# Reading a minibinder interface through its substitutions

The surface covered by the binder was a patch of β-strands and loops, edged by a helix, on an HTH crp-type domain-containing protein from Gilliamella apicola. It offered aromatic and aliphatic side chains alongside polar and positively charged ones. The binder, a helical protein of 64 residues, lay across it with its second and third helices.

Target sequence: MNYVVWDLSAFPCCLKLNSILERKISYVKNEILAKSNTPFTKFYIIHSGALKTFVTTSDNHQRVNGFYLPGDIVGLDSIATQVYNNNIQALSNTLVCELYYDELMSLVDTQKNIRDLVFNLLSSDIYNYQKLVLCYSQKKADERVATFIYSLYQRYEKKGHSSLNIKLMMSRADIANYLGLTIETVSRNLSKLQEQNILLARGKYLFIKNLNGLIDLGN

Starting binder: SPVRELIVRLDEILESGDIDEKLVDRLFPIQAAIYEEAGGNPTPDQREAIALIDQVFYNFVAAG

Folding the sequences together gives this model.
């Protein structure tokens, strides 16, 4: 999967955006930033920490549909509906920049590079969710777990972090929910990846020993 | 310099081998801050600090 992120180095001399990004708000682990079906007012750009998005189904089960890491923006899907479509929750102590809808729209109107970034973010989101649909319909559990870990590697690589060390910012339960698997299945497949010398895992941390093996398995 | 001081501390950590998850949790945001400060063009000291932190992460994971 190819993820597009906010890259501040791509926006030289945008003083208005820099001023907005200096306004940081803290959220503690498990705190709800926005509830689904409430009026949409602002996007969240993650400076540090992590967020998840989820819906609550009619049977009161949580369905996780997104993970957001530093440099990501949450809320682009709400432009069309003008409500938060998802609950947004902090996975850890998280520092965000809150960007109001009118502020982003003004930047899109006046800054070509921000307009291009927003269209690329929207396009990337469409493609990533199309791939997730194929994942659910065609991939086995081990392939889903491998694809998920590779997607985290790609997100860090895109930010210039050429590291095979991956921090899992989300719980095994949230990973399992996102992938449509049980916690036990996720854990078992992480153990298999270790037995195959594709990765090492300890606590929240992974090391990818064989990147090509990880890529091949996820296909 | 603060990066040189960090390098000295990382060398001591790697020599002692005393690496737990609390230490790794503290180093993760420090490495992220170095990447952010470098903006894709790290200095030699920044590259060394990043590499040493990666080694601490690996040693932690590999020891489990």
């Amino acid at each position: 999967m190819n993820y597009v992120v906010w890259d501040l180095s791509a926006f030289p001399c945008c003083l208005k955006l820099n001023s907005i990004l200096e306004r940081k708000i803290s959220y503690v682990k498990n705190e709800i930033l926005a509830k689904s079906n409430t009026p949409f007012t602002k996007f969240y750009i993650i400076h540090s920490g992590a967020l998840k998005t989820f819906v609550t189904t009619s049977d009161n089960h949580q369905r996780v549909n997104g993970f957001y890491l530093p440099g990501d923006i949450v809320g682009l899907d709400s432009i069309a509906t003008q409500v938060y479509n998802n609950n947004i929750q902090a996975l850890s102590n998280t520092l965000v920049c809150e960007l109001y809808y009118d502020e982003l729209m003004s930047l899109v109107d006046t800054q070509k590079n921000i307009r291009d970034l927003v269209f690329n973010l929207l396009s990337s989101d469409i493609y990533n969710y199309q791939k997730l649909v194929l994942c659910y319909s065609q991939k086995k559990a081990d392939e889903r777990v491998a694809t998920f870990i590779y997607s985290l590697y790609q997100r860090y690589e895109k930010k210039g972090h050429s590291s095979l060390n991956i921090k899992l910012m989300m719980s095994r339960a949230d990973i399992a929910n996102y992938l449509g698997l049980t916690i036990e299945t996720v854990s078992r497949n992480l153990s298999k990846l270790q037995e195959q010398n594709i990765l090492l895992a300890r606590g929240k941390y992974l090391f990818i020993k064989n990147l090509n093996g990880l890529i091949d398995l996820g296909n | 310099s603060p990066v040189r001081e960090l390098i000295v501390r990382l060398d001591e950590i790697l020599e002692s081998g005393d690496i737990d998850e609390k230490l790794v949790d503290r180093l993760f945001p420090i490495q992220a801050a170095i990447y952010e400060e470098a903006g894709g063009n790290p200095t030699p000291d920044q590259r060394e600090a990043i590499a040493l932190i990666d080694q601490v992460f690996y040693n932690f994971v590999a020891a489990g």

All structures and effects on binding described here were computed rather than measured, and they may be mistaken.

Residues numbered above 64 belong to the target, and lower numbers belong to the binder unless marked otherwise. Each mutant was compared with the parent sequence, the best design up to that point, and its substitutions were carried forward only if it improved on that parent. Because substitutions came in groups, explanations for individual positions are inferences.

## 1. Asp25Gln and Asp54Asn

This mutant was predicted to bind much more weakly than the starting design. In helix 2, Gln25 kept the hydrogen bond to Tyr205 but lacked the charge for the salt bridge Asp25 had made with Lys204. In helix 3, Asp54 had hydrogen-bonded to Ser163 and Asn165, whereas Asn54 only grazed Phe207. Weakening both polar anchors probably accounted for the decline.

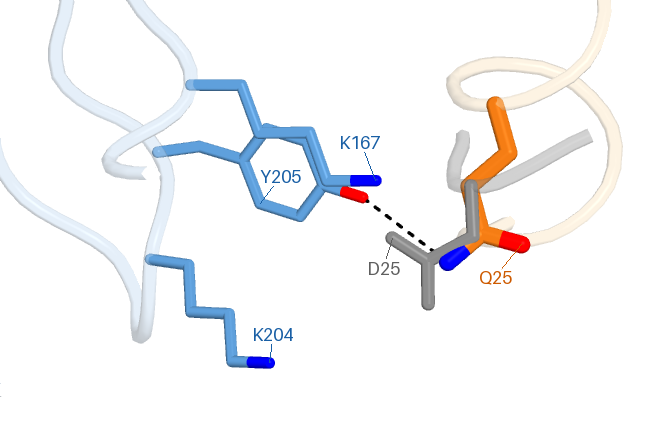
Asp25Gln near Lys167, Lys204 and Tyr205, with the old side chain in gray, the new one in orange and target residues in blue. Dashes in these pictures mark polar contacts in a single prediction; a bond that most other predictions lack is treated as absent in the text.

## 2. Val24Ile and Asp54Val

Predicted binding was improved, and this mutant became the parent sequence. Ile24 rested against Tyr205, as valine had. Val54 gave up the hydrogen bonds to Ser163 and Asn165 for nonpolar contact with Phe207, while Glu21 gained a salt bridge to Lys204 and a hydrogen bond to Tyr205. These gains may have outweighed the lost bonds.

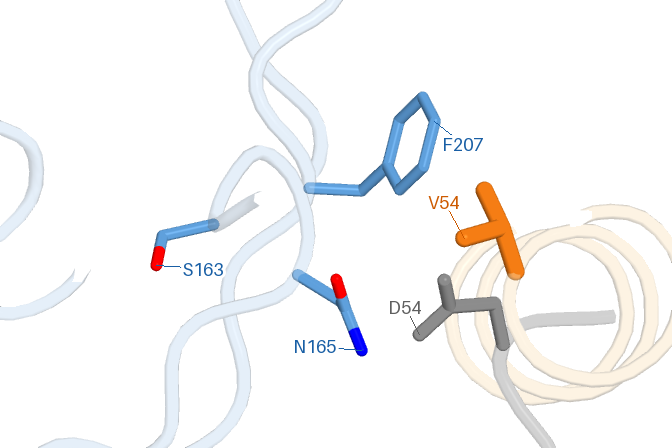
Asp54Val with the target's Ser163, Asn165 and Phe207.

## 3. Val61Leu and Gly64Leu

The calculation strongly disfavored this pair. Val61, late in helix 3, had fitted against Leu200, Ala201 and Arg202. Leu61 left Ala201 and reached Tyr205, Leu206 and Phe207, while the terminal Leu64 leaned on Arg202. The wider contact did not help, perhaps because leucine matched the shape of this site less well than valine.

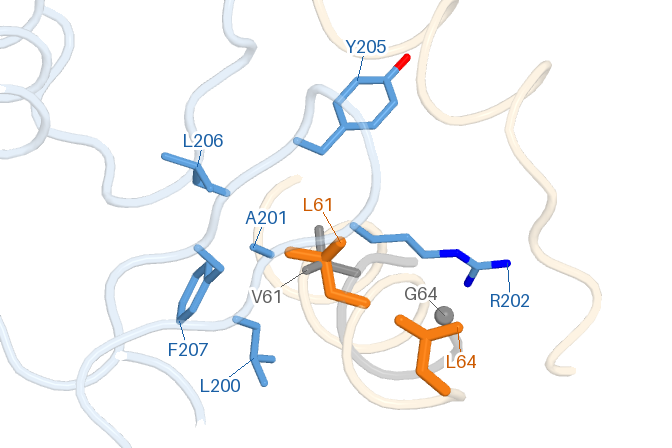
Val61Leu and Gly64Leu beside the target stretch from Leu200 to Phe207.

## 4. Glu21Asp and Phe57Leu

Predicted binding was greatly reduced. Glu21, in helix 2, had engaged both Lys204 and Tyr205, but aspartate, shorter by one methylene, merely brushed Tyr205. Leu57 stayed against Asn165 like the phenylalanine before it, although Gln31 lost its hydrogen bond to that residue. The shorter reach at position 21 was a plausible cause.

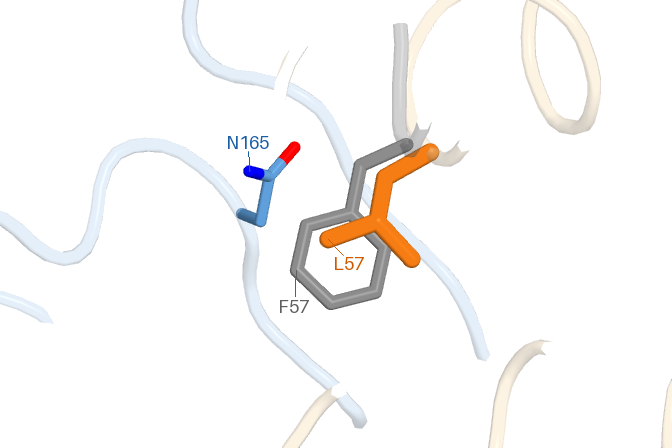
Phe57Leu next to the target's Asn165.

## 5. Asp25Lys and Gln31Asn

With these substitutions the binder was predicted to bind far worse. In this parent, Asp25 formed a salt bridge with Lys167 and a hydrogen bond with Tyr205. Lys25 made neither and brought positive charge toward the target's lysines, which probably repelled it. The shorter Asn31 also failed to keep Gln31's hydrogen bond to Asn165.

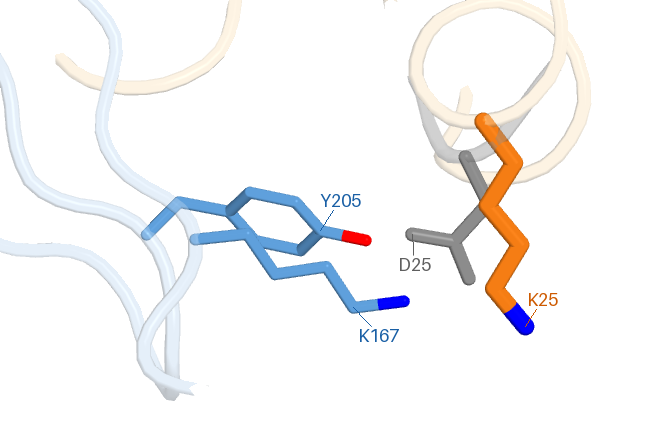
Asp25Lys with the target's Lys167 and Tyr205.

## 6. Ile24Val, Pro42Leu, Val54Glu and Phe57Met

This mutant was predicted to bind more tightly, and all four substitutions passed into the new parent sequence. Glu54 traded valine's contact with Phe207 for a hydrogen bond to Ser163 and a backbone hydrogen bond with Asn165. Met57 remained against Asn165 and Val24 against Tyr205, while loop position 42 stayed clear of the target. Renewed polar pairing at position 54 may have helped, although Glu21 and Gln31 lost hydrogen bonds.

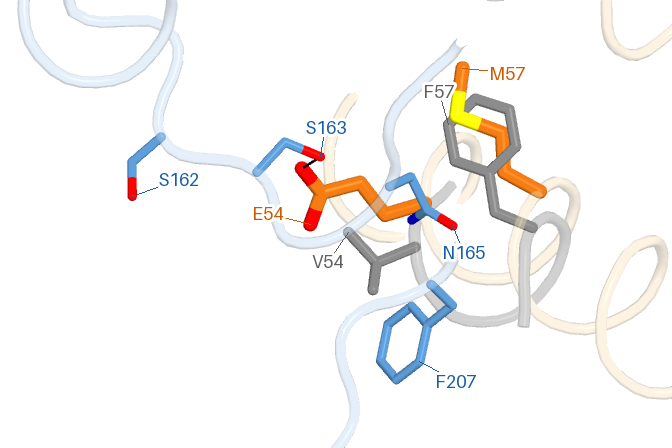
Val54Glu and Phe57Met near Ser162, Ser163, Asn165 and Phe207.

## 7. Val24Ile, Tyr35Leu, Glu36Pro and Val61Ile

The calculation disfavored this combination. Ile24 still met Tyr205, and Leu35 kept His161 but exchanged Gly160 for Lys158. Pro36 hardly reached the target and may have strained helix 2, since proline has no backbone NH to donate. Ile61, like Leu61 earlier, left Ala201 and extended toward Leu206 and Phe207.

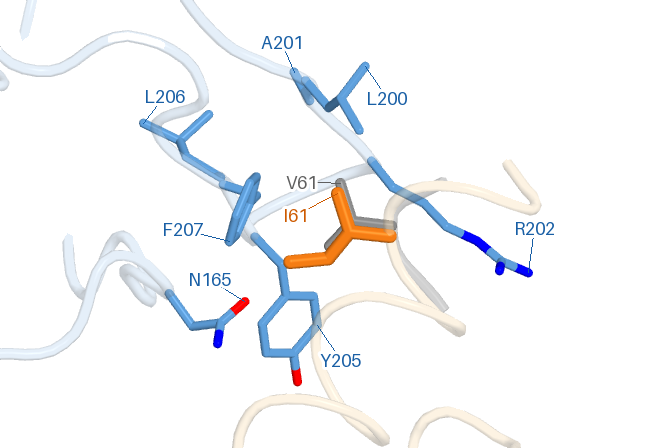
Val61Ile among target residues including Leu200, Ala201, Leu206 and Phe207.

## 8. Glu36Leu and Met57Trp

This mutant was predicted to bind worse. Position 36 had no lasting contact before or after. Whereas Met57 had lain against Asn165, Trp57 also covered Ile166, Lys167, Tyr205 and Phe207 and hydrogen-bonded to the backbone of Leu206. However, Phe28 lost Ile166 and Tyr205, and Glu54 lost its bond to Ser163, suggesting that the large indole displaced its neighbors.

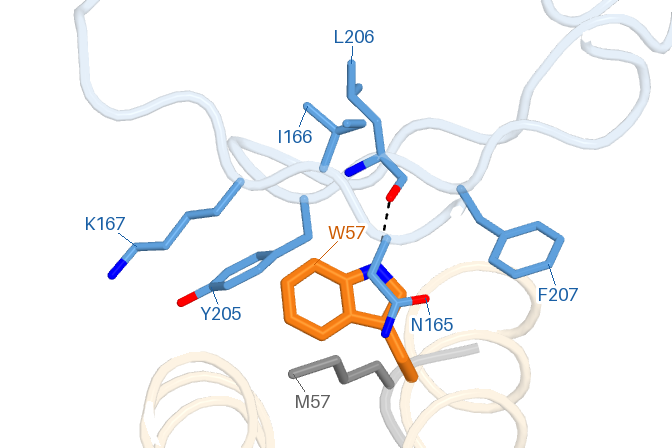
Met57Trp with Asn165, Ile166, Lys167, Tyr205, Leu206 and Phe207.

## 9. Met57Phe and Ala63Leu

Predicted binding was reduced. Phe57 added contact with Phe207, while Leu63 lost alanine's faint touch on Arg202. Glu54 no longer bonded to Ser163 or Asn165, and Gln31 took over both partners. That rearrangement may have been a poor exchange, though it could not be assigned to either substitution alone.

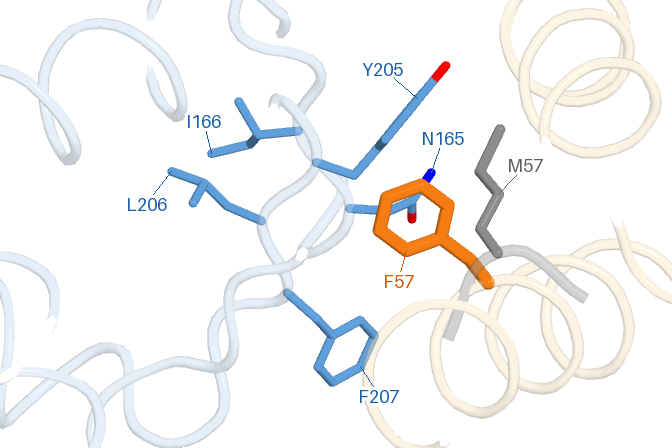
Met57Phe beside target residues including Asn165 and Phe207.

## 10. Gln31Leu and Glu54Asn

The pair was predicted to bind more weakly. Leu31 lost glutamine's marginal contact with Ser163. Asn54 preserved glutamate's hydrogen bonds and added another to Asn165, so missing bonds at this position could not explain the result. Removal of the negative charge may have mattered, as may Phe28's separation from Asn165 and Ile166.

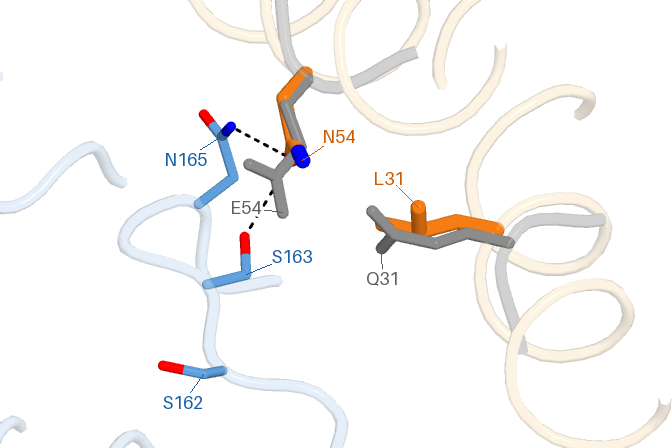
Glu54Asn and Gln31Leu near Ser162, Ser163 and Asn165.

## 11. Glu54Leu and Val61Ala

A large reduction in binding was predicted. Leu54 replaced the bonds to Ser163 and Asn165 with nonpolar contact on Phe207. Ala61 retained Leu200 but no longer reached Ala201 or Tyr205. Since Val54 had made similar contact in a favored mutant, an underfilled site at position 61 seemed the likelier cause.

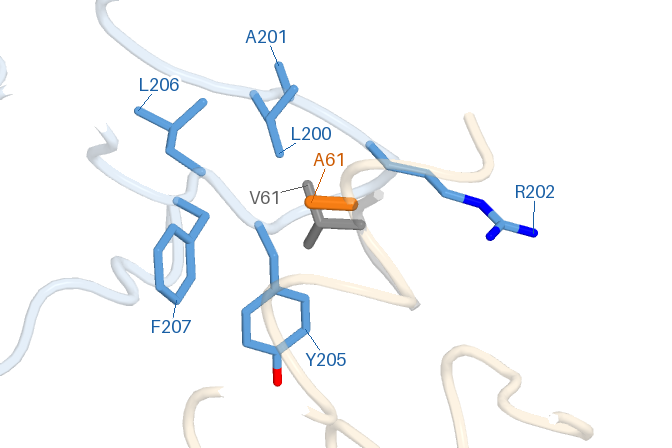
Val61Ala facing target residues including Leu200, Ala201 and Tyr205.

## 12. Asp25Glu and Phe60Met

This mutant was strongly disfavored by the calculation. Glu25 maintained the salt bridge to Lys167 and the hydrogen bond to Tyr205. Met60, in helix 3, preserved phenylalanine's contacts with Arg202 and Tyr205, including the backbone hydrogen bond with Arg202. Only Phe28's contact with Ile166 disappeared, so the contacts left the size of the effect unexplained.

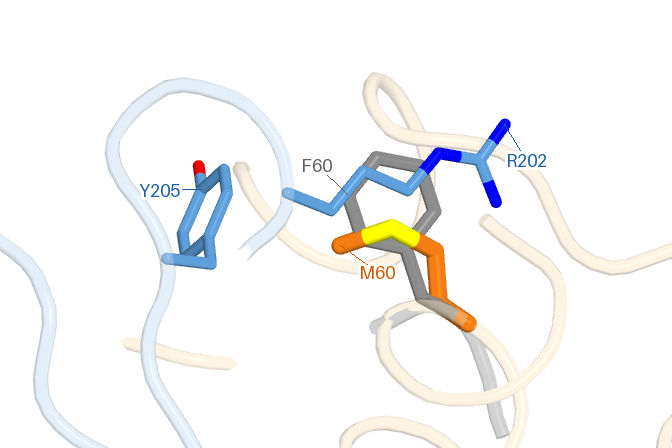
Phe60Met against the target's Arg202 and Tyr205.

## 13. Glu21Arg and Ala32Met

Much weaker binding was predicted here. Met32, in helix 2, reached Tyr156 and His161, where alanine had only skimmed the histidine. Arg21, however, lost glutamate's contact with Tyr205, Asp25 lost its salt bridge to Lys167, and Phe28 left Asn165 and Ile166. Either positive charge near the target's lysines or added bulk at position 32 could have unseated the helix.

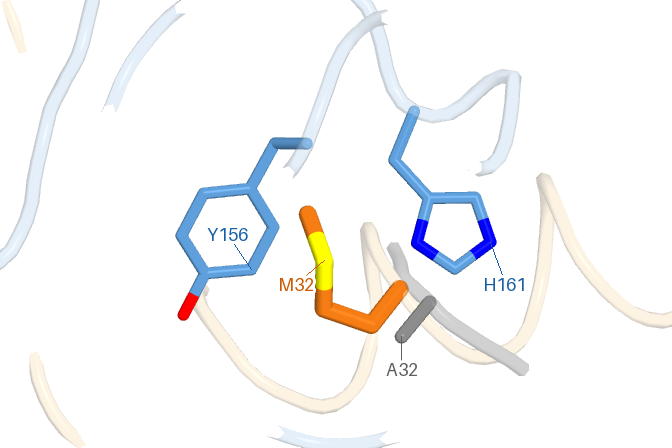
Ala32Met with the target's Tyr156 and His161.

## 14. Arg26Glu, Phe28Leu, Glu54Met and Met57Phe

Predicted binding was essentially unchanged, so the parent sequence was retained. The binder shifted on the target, with position 26 still out of contact. Of Phe28's partners, Leu28 kept only Lys167, while Phe57 spread onto Ile166, Tyr205, Leu206 and Phe207. Met54 exchanged hydrogen bonds for contact with Leu164 and Phe207. The ring gained at position 57 may have compensated for the one removed at 28.

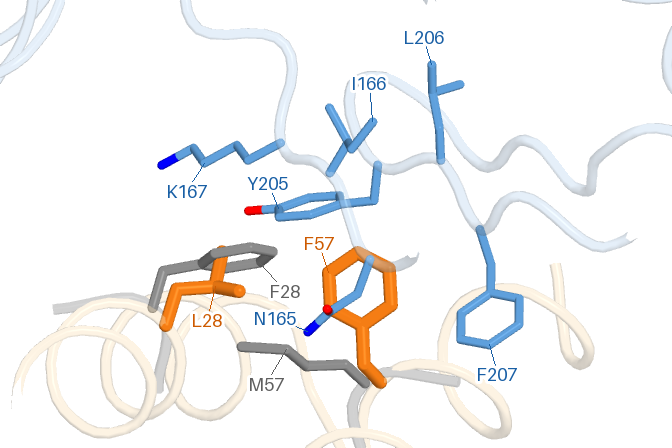
Met57Phe and Phe28Leu near Asn165, Ile166, Lys167, Tyr205, Leu206 and Phe207.

## 15. Glu21Leu and Glu36Ser

The mutant was predicted to bind worse than its parent. Leu21 still lay against Tyr205, and Ser36, like glutamate, had no persistent partner. Phe28 lost Asn165 and Ile166, and Phe60 lost Tyr205. Removing two acidic side chains may also have lessened attraction to this basic surface.

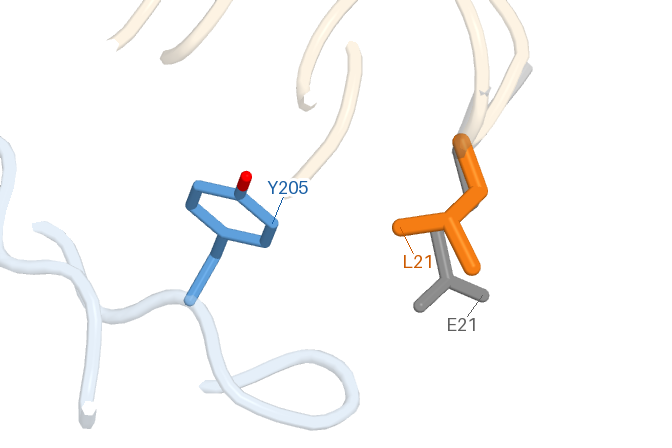
Glu21Leu beside the target's Tyr205.

## 16. Pro29Ala and Gln31Lys

The calculation favored this pair, and both substitutions entered the parent sequence. Position 29 remained away from the target, and Lys31 only grazed Ser163, as glutamine had. The contacts therefore did not explain the gain. Replacing proline with helix-favoring alanine may have steadied helix 2.

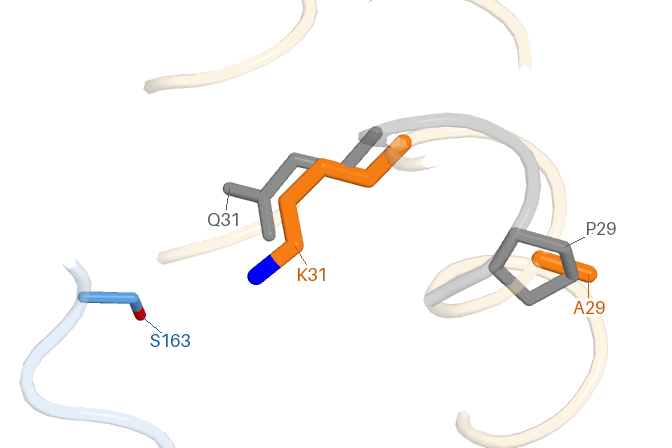
Gln31Lys and Pro29Ala, shown with the target's Ser163.

## 17. Glu54Gln and Met57Phe

Predicted binding fell sharply. In this parent, Glu54 hydrogen-bonded to Ser163 and Asn165, but Gln54 kept only the backbone bond with Asn165. Phe57 lost methionine's contact with Tyr205. The Asp25 salt bridge to Lys167 and the Glu21 contact with Tyr205 also vanished, suggesting that changes in helix 3 had disturbed the seating of helix 2.

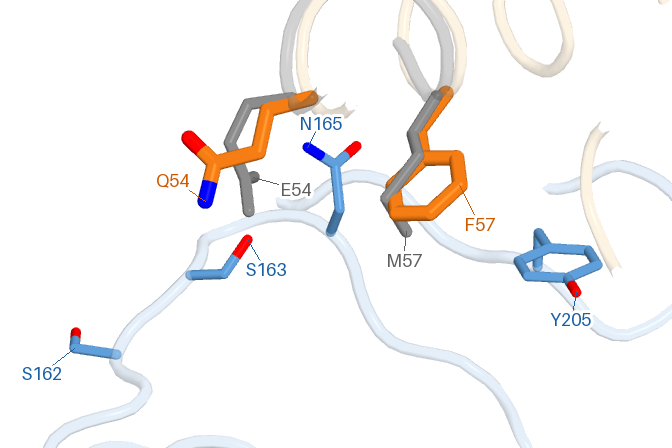
Glu54Gln and Met57Phe near Ser162, Ser163, Asn165 and Tyr205.

## 18. Asp25Glu and Glu54His

This mutant was predicted to bind far more weakly. Glu25 retained the salt bridges to Lys167 and Lys204 and the hydrogen bond to Tyr205. His54 kept the bond to Ser163 and the backbone bond with Asn165, but lost the other Asn165 bond and the negative charge. Both mutants containing Glu25 had now fared badly, hinting that side-chain length mattered there as well as charge.

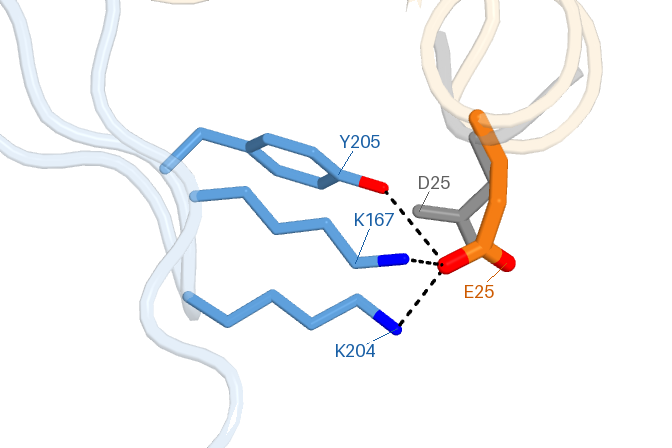
Asp25Glu with the target's Lys167, Lys204 and Tyr205.

## What the predictions favored on this target

The best design was mutant 16, which was predicted to bind far better than the start, with a confidently modelled interface. It differed from the start by Pro29Ala, Gln31Lys, Pro42Leu, Asp54Glu and Phe57Met.

Final binder: SPVRELIVRLDEILESGDIDEKLVDRLFAIKAAIYEEAGGNLTPDQREAIALIEQVMYNFVAAG

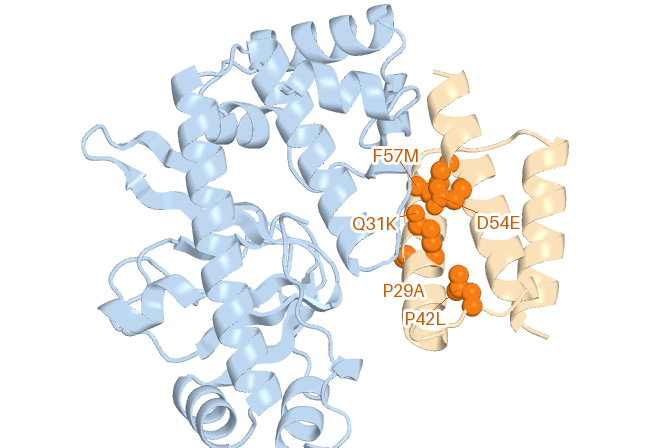
The final complex, with the target in pale blue, the binder in pale orange and side chains that differ from the start as orange spheres.

On helix 2, the predictions favored acidic side chains facing the target's lysines. Asp25 paired with Lys167 and Lys204 and hydrogen-bonded to Tyr205, while Glu21 reached Lys204 and Tyr205. A branched nonpolar residue at position 24 also met Tyr205, and Phe28 lay against Lys167. Farther along, Tyr35 touched His161 and Glu36 hydrogen-bonded to the target's His47.

On helix 3, the favored arrangement had Glu54 bonding to Ser163 and Asn165, although nonpolar residues there were tolerated in some combinations. Flexible Met57 lay against Asn165 and Tyr205, Tyr58 against Leu200 and Phe207, and Phe60 against Arg202. Compact Val61 fitted among Leu200, Ala201, Tyr205 and Leu206.

With the caution that no substitution was tested alone, the calculations argued against replacing Glu21 or Asp25, especially with positive residues, and against a larger or smaller side chain at 61, tryptophan at 57 or proline within helix 2. They favored preserving the polar anchors and a close nonpolar fit over simply adding bulk.